# Mutating a minibinder against an antibiotic biosynthesis monooxygenase

The starting design was a helical, 94-residue minibinder set against an antibiotic biosynthesis monooxygenase from Actinomycetota, possibly just one domain of that protein.

Target sequence: MLIVAGHLVLDPEDRDAHIVASTAAVRLARQAPGCLDFAVSADPVDLTRVNVFERWARAEDLDAFRATSGDPDDEPVDFSRIRHFEIEQYSIQDRSQRR

Starting binder: SITIEEIEELLEYLLKYVKDESVKKQFRMRVLNSASKKEALSILKLLEEVIKKFNEGASDKELMDIVLKEASKFSAALGMSIAQVFSEFIKSNR

In silico complex, binder last:
């Protein structure tokens, strides 16, 4: 199991528009084979911060999703508003396999 | 016009500058699954520019600014994936 988690930082006036613009990508990701969770959420305390959480059954499922071209009718997201981001991948072993 | 074979040759040439095998696999899968030769070429031109700037000593911020601007020209899902894969390239190649 793979977790992808962290945050983006934008100017406070750009943060909520980024979340709305991400809707198409979130819907597509949640329909992808092996996607268990996919969230792009406003931080309740910091107005500049967007929290990202993804959970994938296998790393191969994430690789396949990243290879998709998406829907050409979806509006592009202006990623240039992101000031920086810190998102990492974590490989997680199932509890039943800890023996 | 450029052929599929020429795109594949450019890909393999550029991948010589990529250290991480998982990142190489991501770029190969991206090119293989591109909707068009134009899309594949656009992504390879971005990789070529980022490799050049990386080798010239550009900071991670400078490199990611280039990537994020270019990612904005694609669909939302592809743009998000481009940003993530290039971030992994930059981190793994340091």
């Amino acid at each position: 199991m793979l977790i992808v988690a962290g945050h983006l930082v934008l100017d406070p006036e750009d943060r909520d528009a980024h979340i709305v613009a991400s809707t198409a990508a979130v819907r597509l990701a949640r329909q992808a084979p092996g996607c268990l969770d996919f969230a792009v959420s406003a931080d309740p305390v910091d107005l500049t911060r967007v929290n990202v959480f993804e959970r994938w059954a296998r790393a191969e499922d994430l690789d396949a999703f990243r290879a998709t071209s998406g829907d050409p009718d979806d509006e592009p997201v202006d990623f240039s508003r992101i000031r920086h981001f810190e998102i990492e991948q974590y490989s997680i072993q199932d509890r039943s396999q800890r023996r | 016009s450029i052929t599929i074979e020429e795109i594949e040759e450019l890909l393999e040439y550029l991948l010589k500058y990529v250290k991480d095998e998982s990142v190489k696999k991501q770029f190969r899968m991206r090119v293989l699954n591109s909707a068009s030769k134009k899309e594949a070429l656009s992504i390879l031109k971005l990789l070529e520019e980022v490799i050049k700037k990386f080798n010239e000593g550009a900071s991670d911020k400078e490199l990611m600014d280039i990537v994020l601007k270019e990612a904005s020209k694609f669909s939302a899902a592809l743009g998000m994936s481009i940003a993530q894969v290039f971030s992994e390239f930059i981190k793994s190649n340091r």

All structures and binding effects here were computed, not measured.

The binder's helix 2 lay along the target's Asp63, Arg66 and Ala67. Helices 4 and 5 covered a hydrophobic patch that included the target's Phe38, Phe79, Ile82 and Phe85. Salt bridges joined binder Lys25 to target Asp63, binder Glu88 to target Arg66, and binder Lys91 to the target's own Glu88.

Each design was built on and compared with the best so far, called the reference, which was initially the starting design.

## Asn33Ser

Asn33Ser was predicted to be harmful. In helix 2, serine packed against target Ala67 just as asparagine had. Elsewhere, binder Gln84 lost its contact with target Ile87 while binder Leu68 and Ser72 gained contacts, so the cause was unclear.

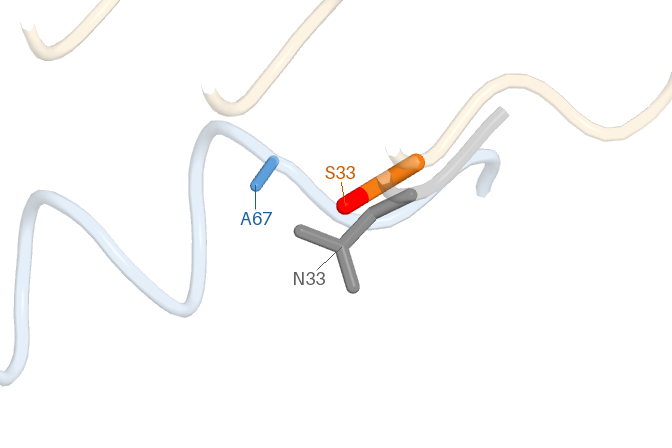
Asn33Ser beside target Ala67, with the old side chain in gray, the new one in orange and the target in blue. Throughout, dashed lines are the polar contacts of just the one model drawn; the text goes by what most predictions agree on, which may be fewer bonds.

## Gly79Ala

Predicted affinity decreased sharply with Gly79Ala. The helix 5 glycine had only grazed target Phe79, whereas alanine packed against it. That looks like a gain, and the contacts did not explain the drop. Possibly the ring needs the space that glycine leaves open.

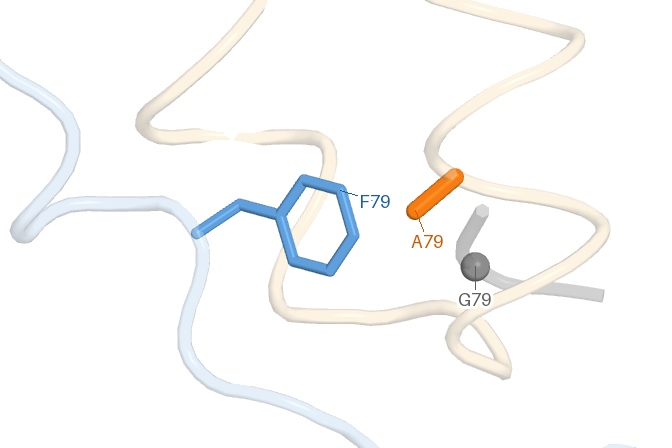
Gly79Ala next to target Phe79.

## Ser72Lys

Ser72Lys was predicted to destabilize the complex severely. In helix 4, serine had packed on target Asp78 and hydrogen-bonded to the backbone of target Phe79. Lysine might seem a natural partner for the aspartate, but it produced no reliable binding pose, perhaps because it is too long for such a close approach.

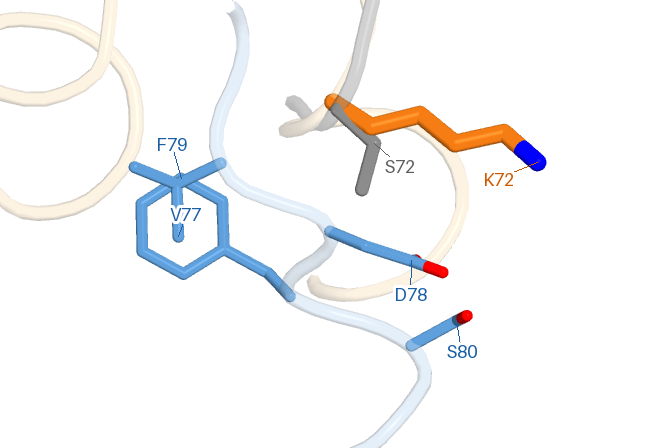
Ser72Lys with target Val77, Asp78, Phe79 and Ser80.

## Ser72Trp

Ser72Trp was predicted to be very harmful. Tryptophan merely brushed the target loop from Pro76 to Phe79, giving up serine's packing and backbone hydrogen bond, and new contacts elsewhere did not compensate. Together with lysine, this suggested that the position suits a small hydrogen-bonding residue.

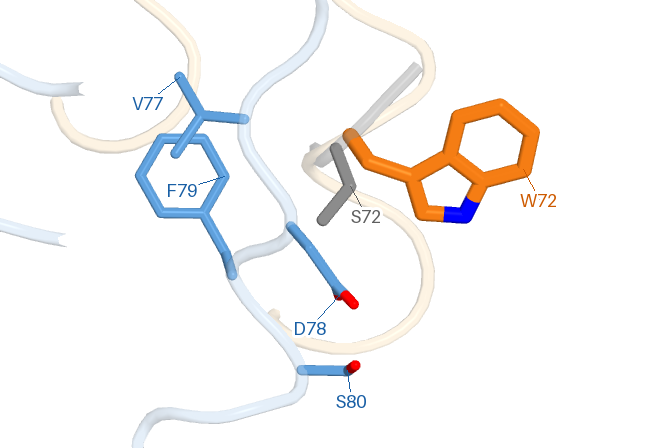
Ser72Trp alongside the target loop from Val77 to Ser80.

## Ser75Gln

With Ser75Gln, predicted affinity decreased. The serine, in the loop before helix 5, had hydrogen-bonded to the backbone of target Ser69. Glutamine instead rested against target Pro72 and Asp74, probably a poor exchange for a short, well-placed polar anchor.

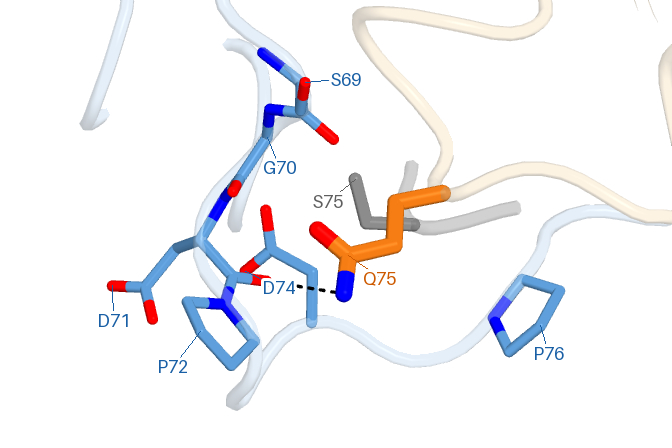
Ser75Gln with target Ser69, Gly70, Asp71, Pro72, Asp74 and Pro76.

## Met64Tyr

Met64Tyr was predicted to destabilize the complex. Both side chains packed on target Phe85 from helix 4, but binder Gln84 lost touch with target Ile87. Flexible methionine may fit against the ring more easily than a rigid aromatic does.

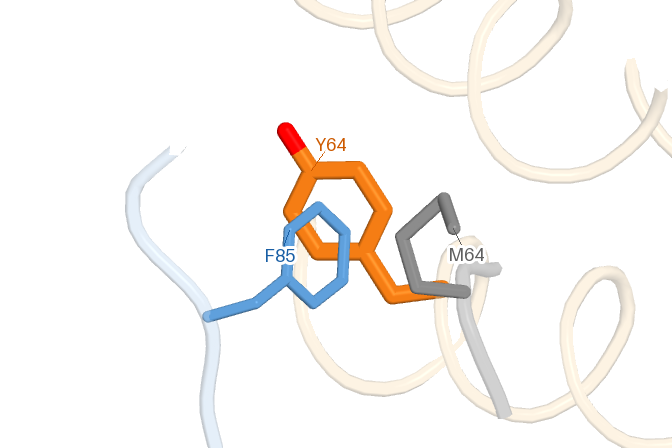
Met64Tyr against target Phe85.

## Glu88Ser

Glu88Ser lowered predicted affinity. From helix 5, glutamate had formed a salt bridge with target Arg66 and a hydrogen bond with target Gln89, while serine made no lasting contact. Binder Gln84 swapped its packing on target Ile87 for a hydrogen bond to that arginine, which apparently could not replace the charge pair.

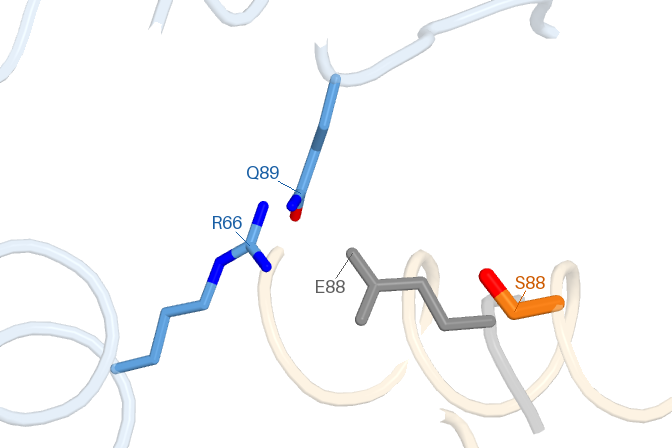
Glu88Ser with target Arg66 and Gln89.

## Met64Phe/Leu78Phe

The Met64Phe/Leu78Phe pair was predicted to be highly destabilizing. Methionine had packed on target Phe85, and the helix 5 leucine on target Ser69. With the phenylalanines in place, no dependable pose emerged. Their rigid bulk may have been the problem, but neither was tried alone.

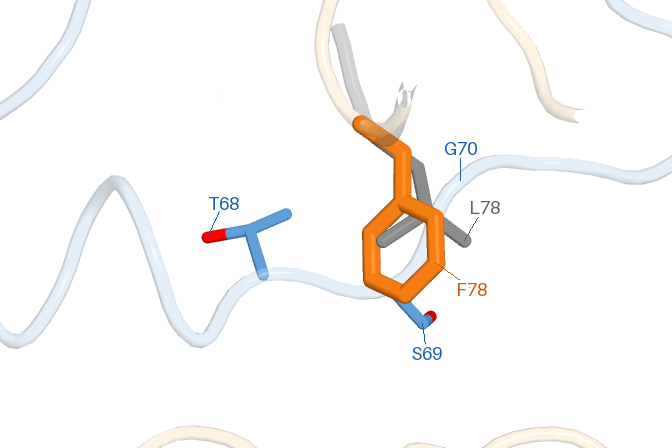
Leu78Phe near target Thr68, Ser69 and Gly70.

## Arg30His/Ser72Lys

Arg30His/Ser72Lys brought a large decrease in predicted affinity. Arginine, in helix 2, had packed on target Ala67 and hydrogen-bonded to Ser69 and the backbone of Ala67 and Thr68. The mutant could not be placed confidently on the target. Since Ser72Lys had done the same alone, this revealed little about histidine.

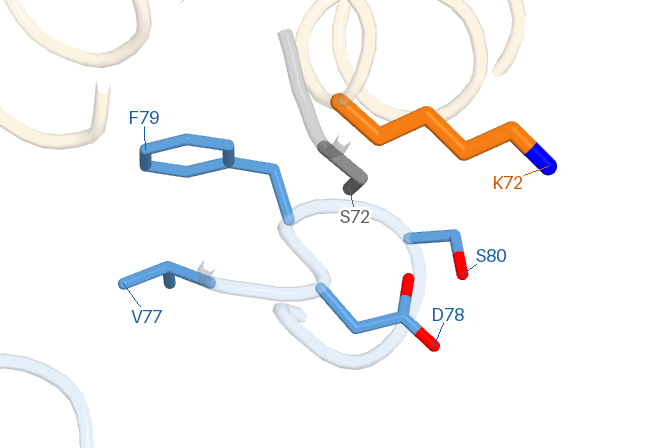
Ser72Lys in the double mutant, with target Val77, Asp78, Phe79 and Ser80.

## Arg30Lys/Glu39Asp

Arg30Lys/Glu39Asp was predicted to be harmful. Lysine lost arginine's hydrogen bonds and put its positive charge near target Arg66. In helix 3, the shorter aspartate scarcely reached target Ser69, to which glutamate had hydrogen-bonded. Repulsion or lost reach could each have contributed, though both mutations preserved charge.

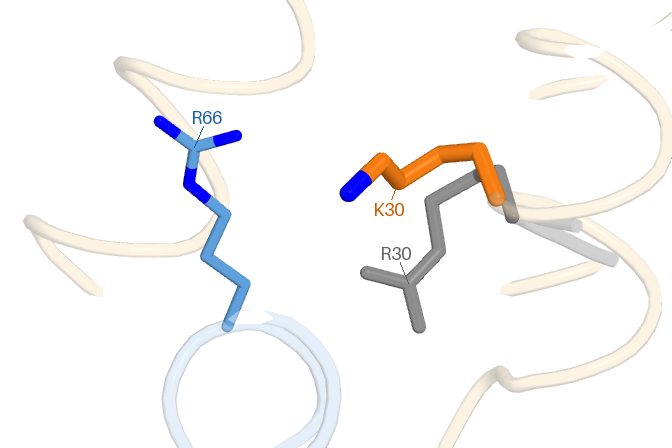
Arg30Lys near target Arg66, with the old binder overlaid on the new pose.

## Ala83Val

Ala83Val was predicted to stabilize the complex and became the reference. The helix 5 alanine had hardly touched target Phe85, whereas valine packed on both Phe79 and Phe85, probably filling spare room between the rings. Binder Gln26 also gained a hydrogen bond to target Arg66.

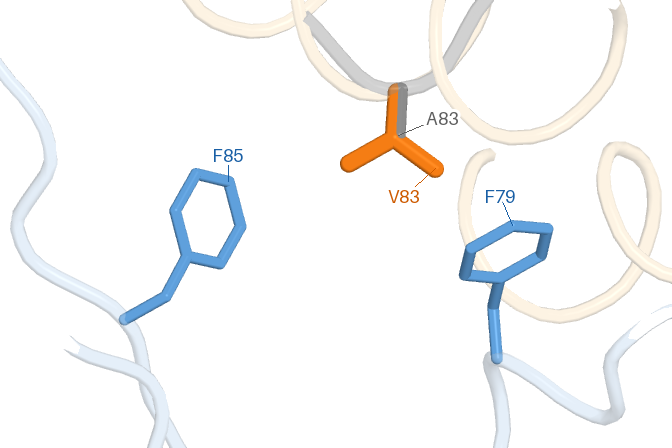
Ala83Val with target Phe79 and Phe85.

## Ser81Trp

Predicted affinity fell steeply when Ser81Trp was added. Like serine, tryptophan packed on target Arg66 from helix 5, but binder Glu39 and the backbone of binder Ala35 lost their hydrogen bonds to target Ser69. Binder Gln26 also shifted its hydrogen bond from target Arg66 to Asp63. The large ring may have disturbed the fit of the neighboring helices.

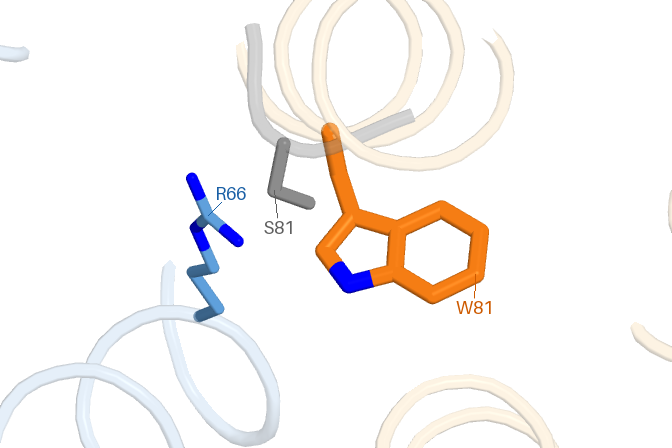
Ser81Trp against target Arg66.

## Arg30Met/Ala77Val

Arg30Met/Ala77Val was predicted to be helpful, and both mutations joined Ala83Val in the reference. In helix 5, alanine had packed only on target Ala25, while valine also reached Leu28, Phe65 and Thr68. Methionine gave up arginine's hydrogen bonds and just skimmed target Arg66 and Ala67, and binder Asn33 lost its packing on the latter.

Better filling of a largely hydrophobic pocket is a plausible explanation, as is removing a positive charge near target Arg66. Neither mutation was isolated, so the credit belonged to the pair.

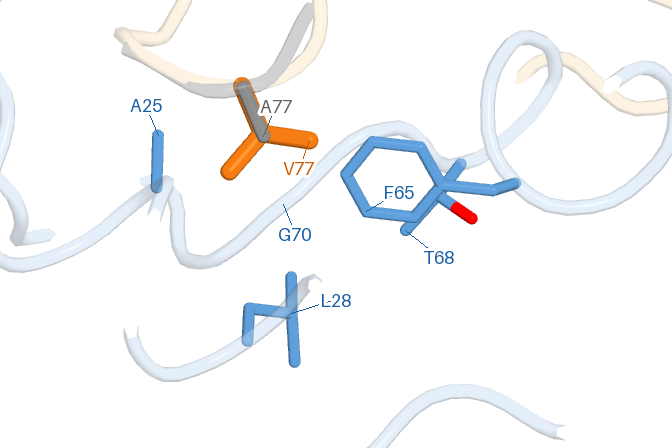
Ala77Val with target Ala25, Leu28, Phe65, Thr68 and Gly70.

## Ala76Tyr/Glu88Ala

Ala76Tyr/Glu88Ala was predicted to destabilize the complex. Alanine had made only glancing contacts at the start of helix 5, whereas tyrosine hydrogen-bonded to target His18 and packed on it and on Ala21, Ser22, Ala25, Val77 and Phe79. However, binder Ala88 could not keep the salt bridge to target Arg66. Binder Met80 also lost its packing on target Ala25 and Phe38, as did binder Val83 on target Phe79.

The missing charge echoed Glu88Ser, but tyrosine may also have displaced its neighbors. Its own effect remained unknown.

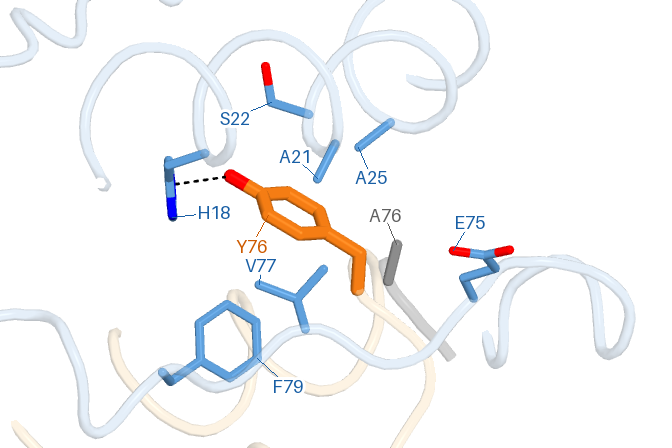
Ala76Tyr among target His18, Ala21, Ser22, Ala25, Glu75, Val77 and Phe79.

## Phe74Trp

Phe74Trp decreased predicted affinity. Either ring at this loop position made only slight contact with target Pro76, and binder Ser72 actually gained hydrogen bonds to target Asp78 and the Ser80 backbone. The contacts did not account for the result.

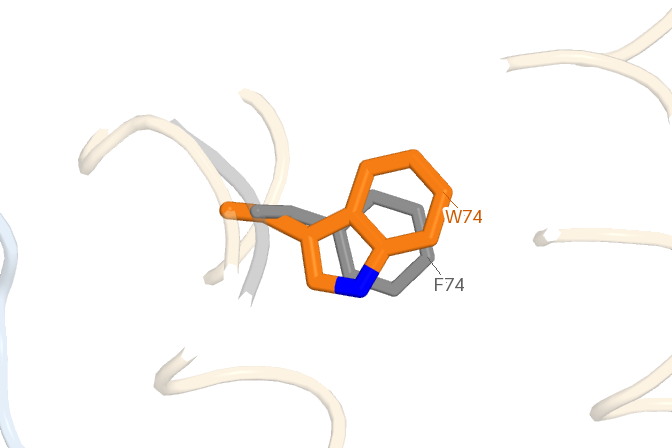
Phe74Trp, with no target residue close enough to be drawn.

## Gln26Asn

Predicted affinity increased with Gln26Asn, which was kept. In the reference, the helix 2 glutamine had hydrogen-bonded to target Arg66, while asparagine bonded to both Asp63 and Arg66. An amide can donate and accept hydrogen bonds, and the shorter one seemed better placed between these opposite charges. Binder Lys25 also gained packing on target Asp63 and binder Val85 on target Arg66, and binder Glu88 regained its hydrogen bond to target Gln89.

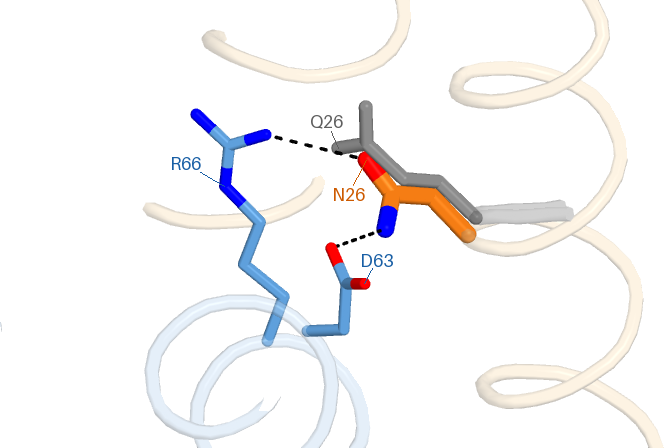
Gln26Asn with target Asp63 and Arg66.

## The final design

The best design overall carried Gln26Asn/Arg30Met/Ala77Val/Ala83Val. Its predicted affinity was far higher than that of the starting design, and its interface was modelled with confidence.

Final binder: SITIEEIEELLEYLLKYVKDESVKKNFRMMVLNSASKKEALSILKLLEEVIKKFNEGASDKELMDIVLKEASKFSAVLGMSIVQVFSEFIKSNR

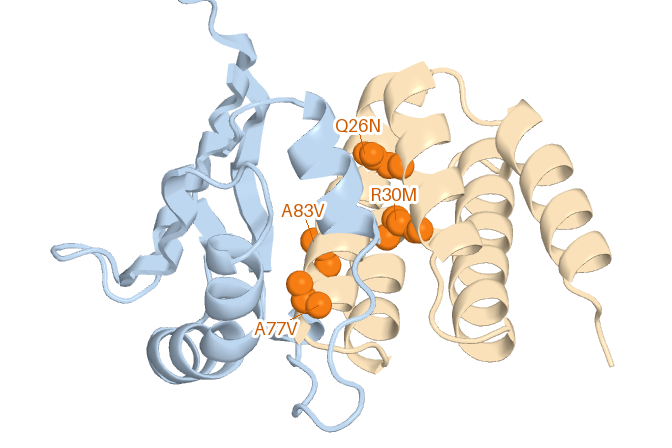
The final complex, with the target in pale blue, the binder in pale orange and the mutated side chains as orange spheres.

## What this target wants from a binder

The predictions favored modest aliphatic side chains on the hydrophobic surface. Binder Val83 met target Phe79 and Phe85, with binder Met64, Leu68, Ala71 and Met80 covering the surrounding patch. Binder Val77 occupied the pocket formed by target Ala25, Leu28, Phe65 and Thr68, although it was favored only in combination with Met30.

Around target Asp63 and Arg66, the preferred binder residues were a short amide at 26 and an acid at 88, supported by the unchanged Lys25. Small serines at binder positions 72 and 75 suited the backbone of the target's loop, while binder Glu39 reached target Ser69. Binder Asn33, Gly79 and Ser81 were also better left alone.

The predictions argued against long or bulky residues at binder positions 72, 75 and 81, tyrosine at 64, tryptophan at 74, even a methyl group at 79, and loss of the charge at 88. Extra contacts alone were a poor guide: the favored designs made small adjustments to fit while preserving the salt bridges and the serine anchors.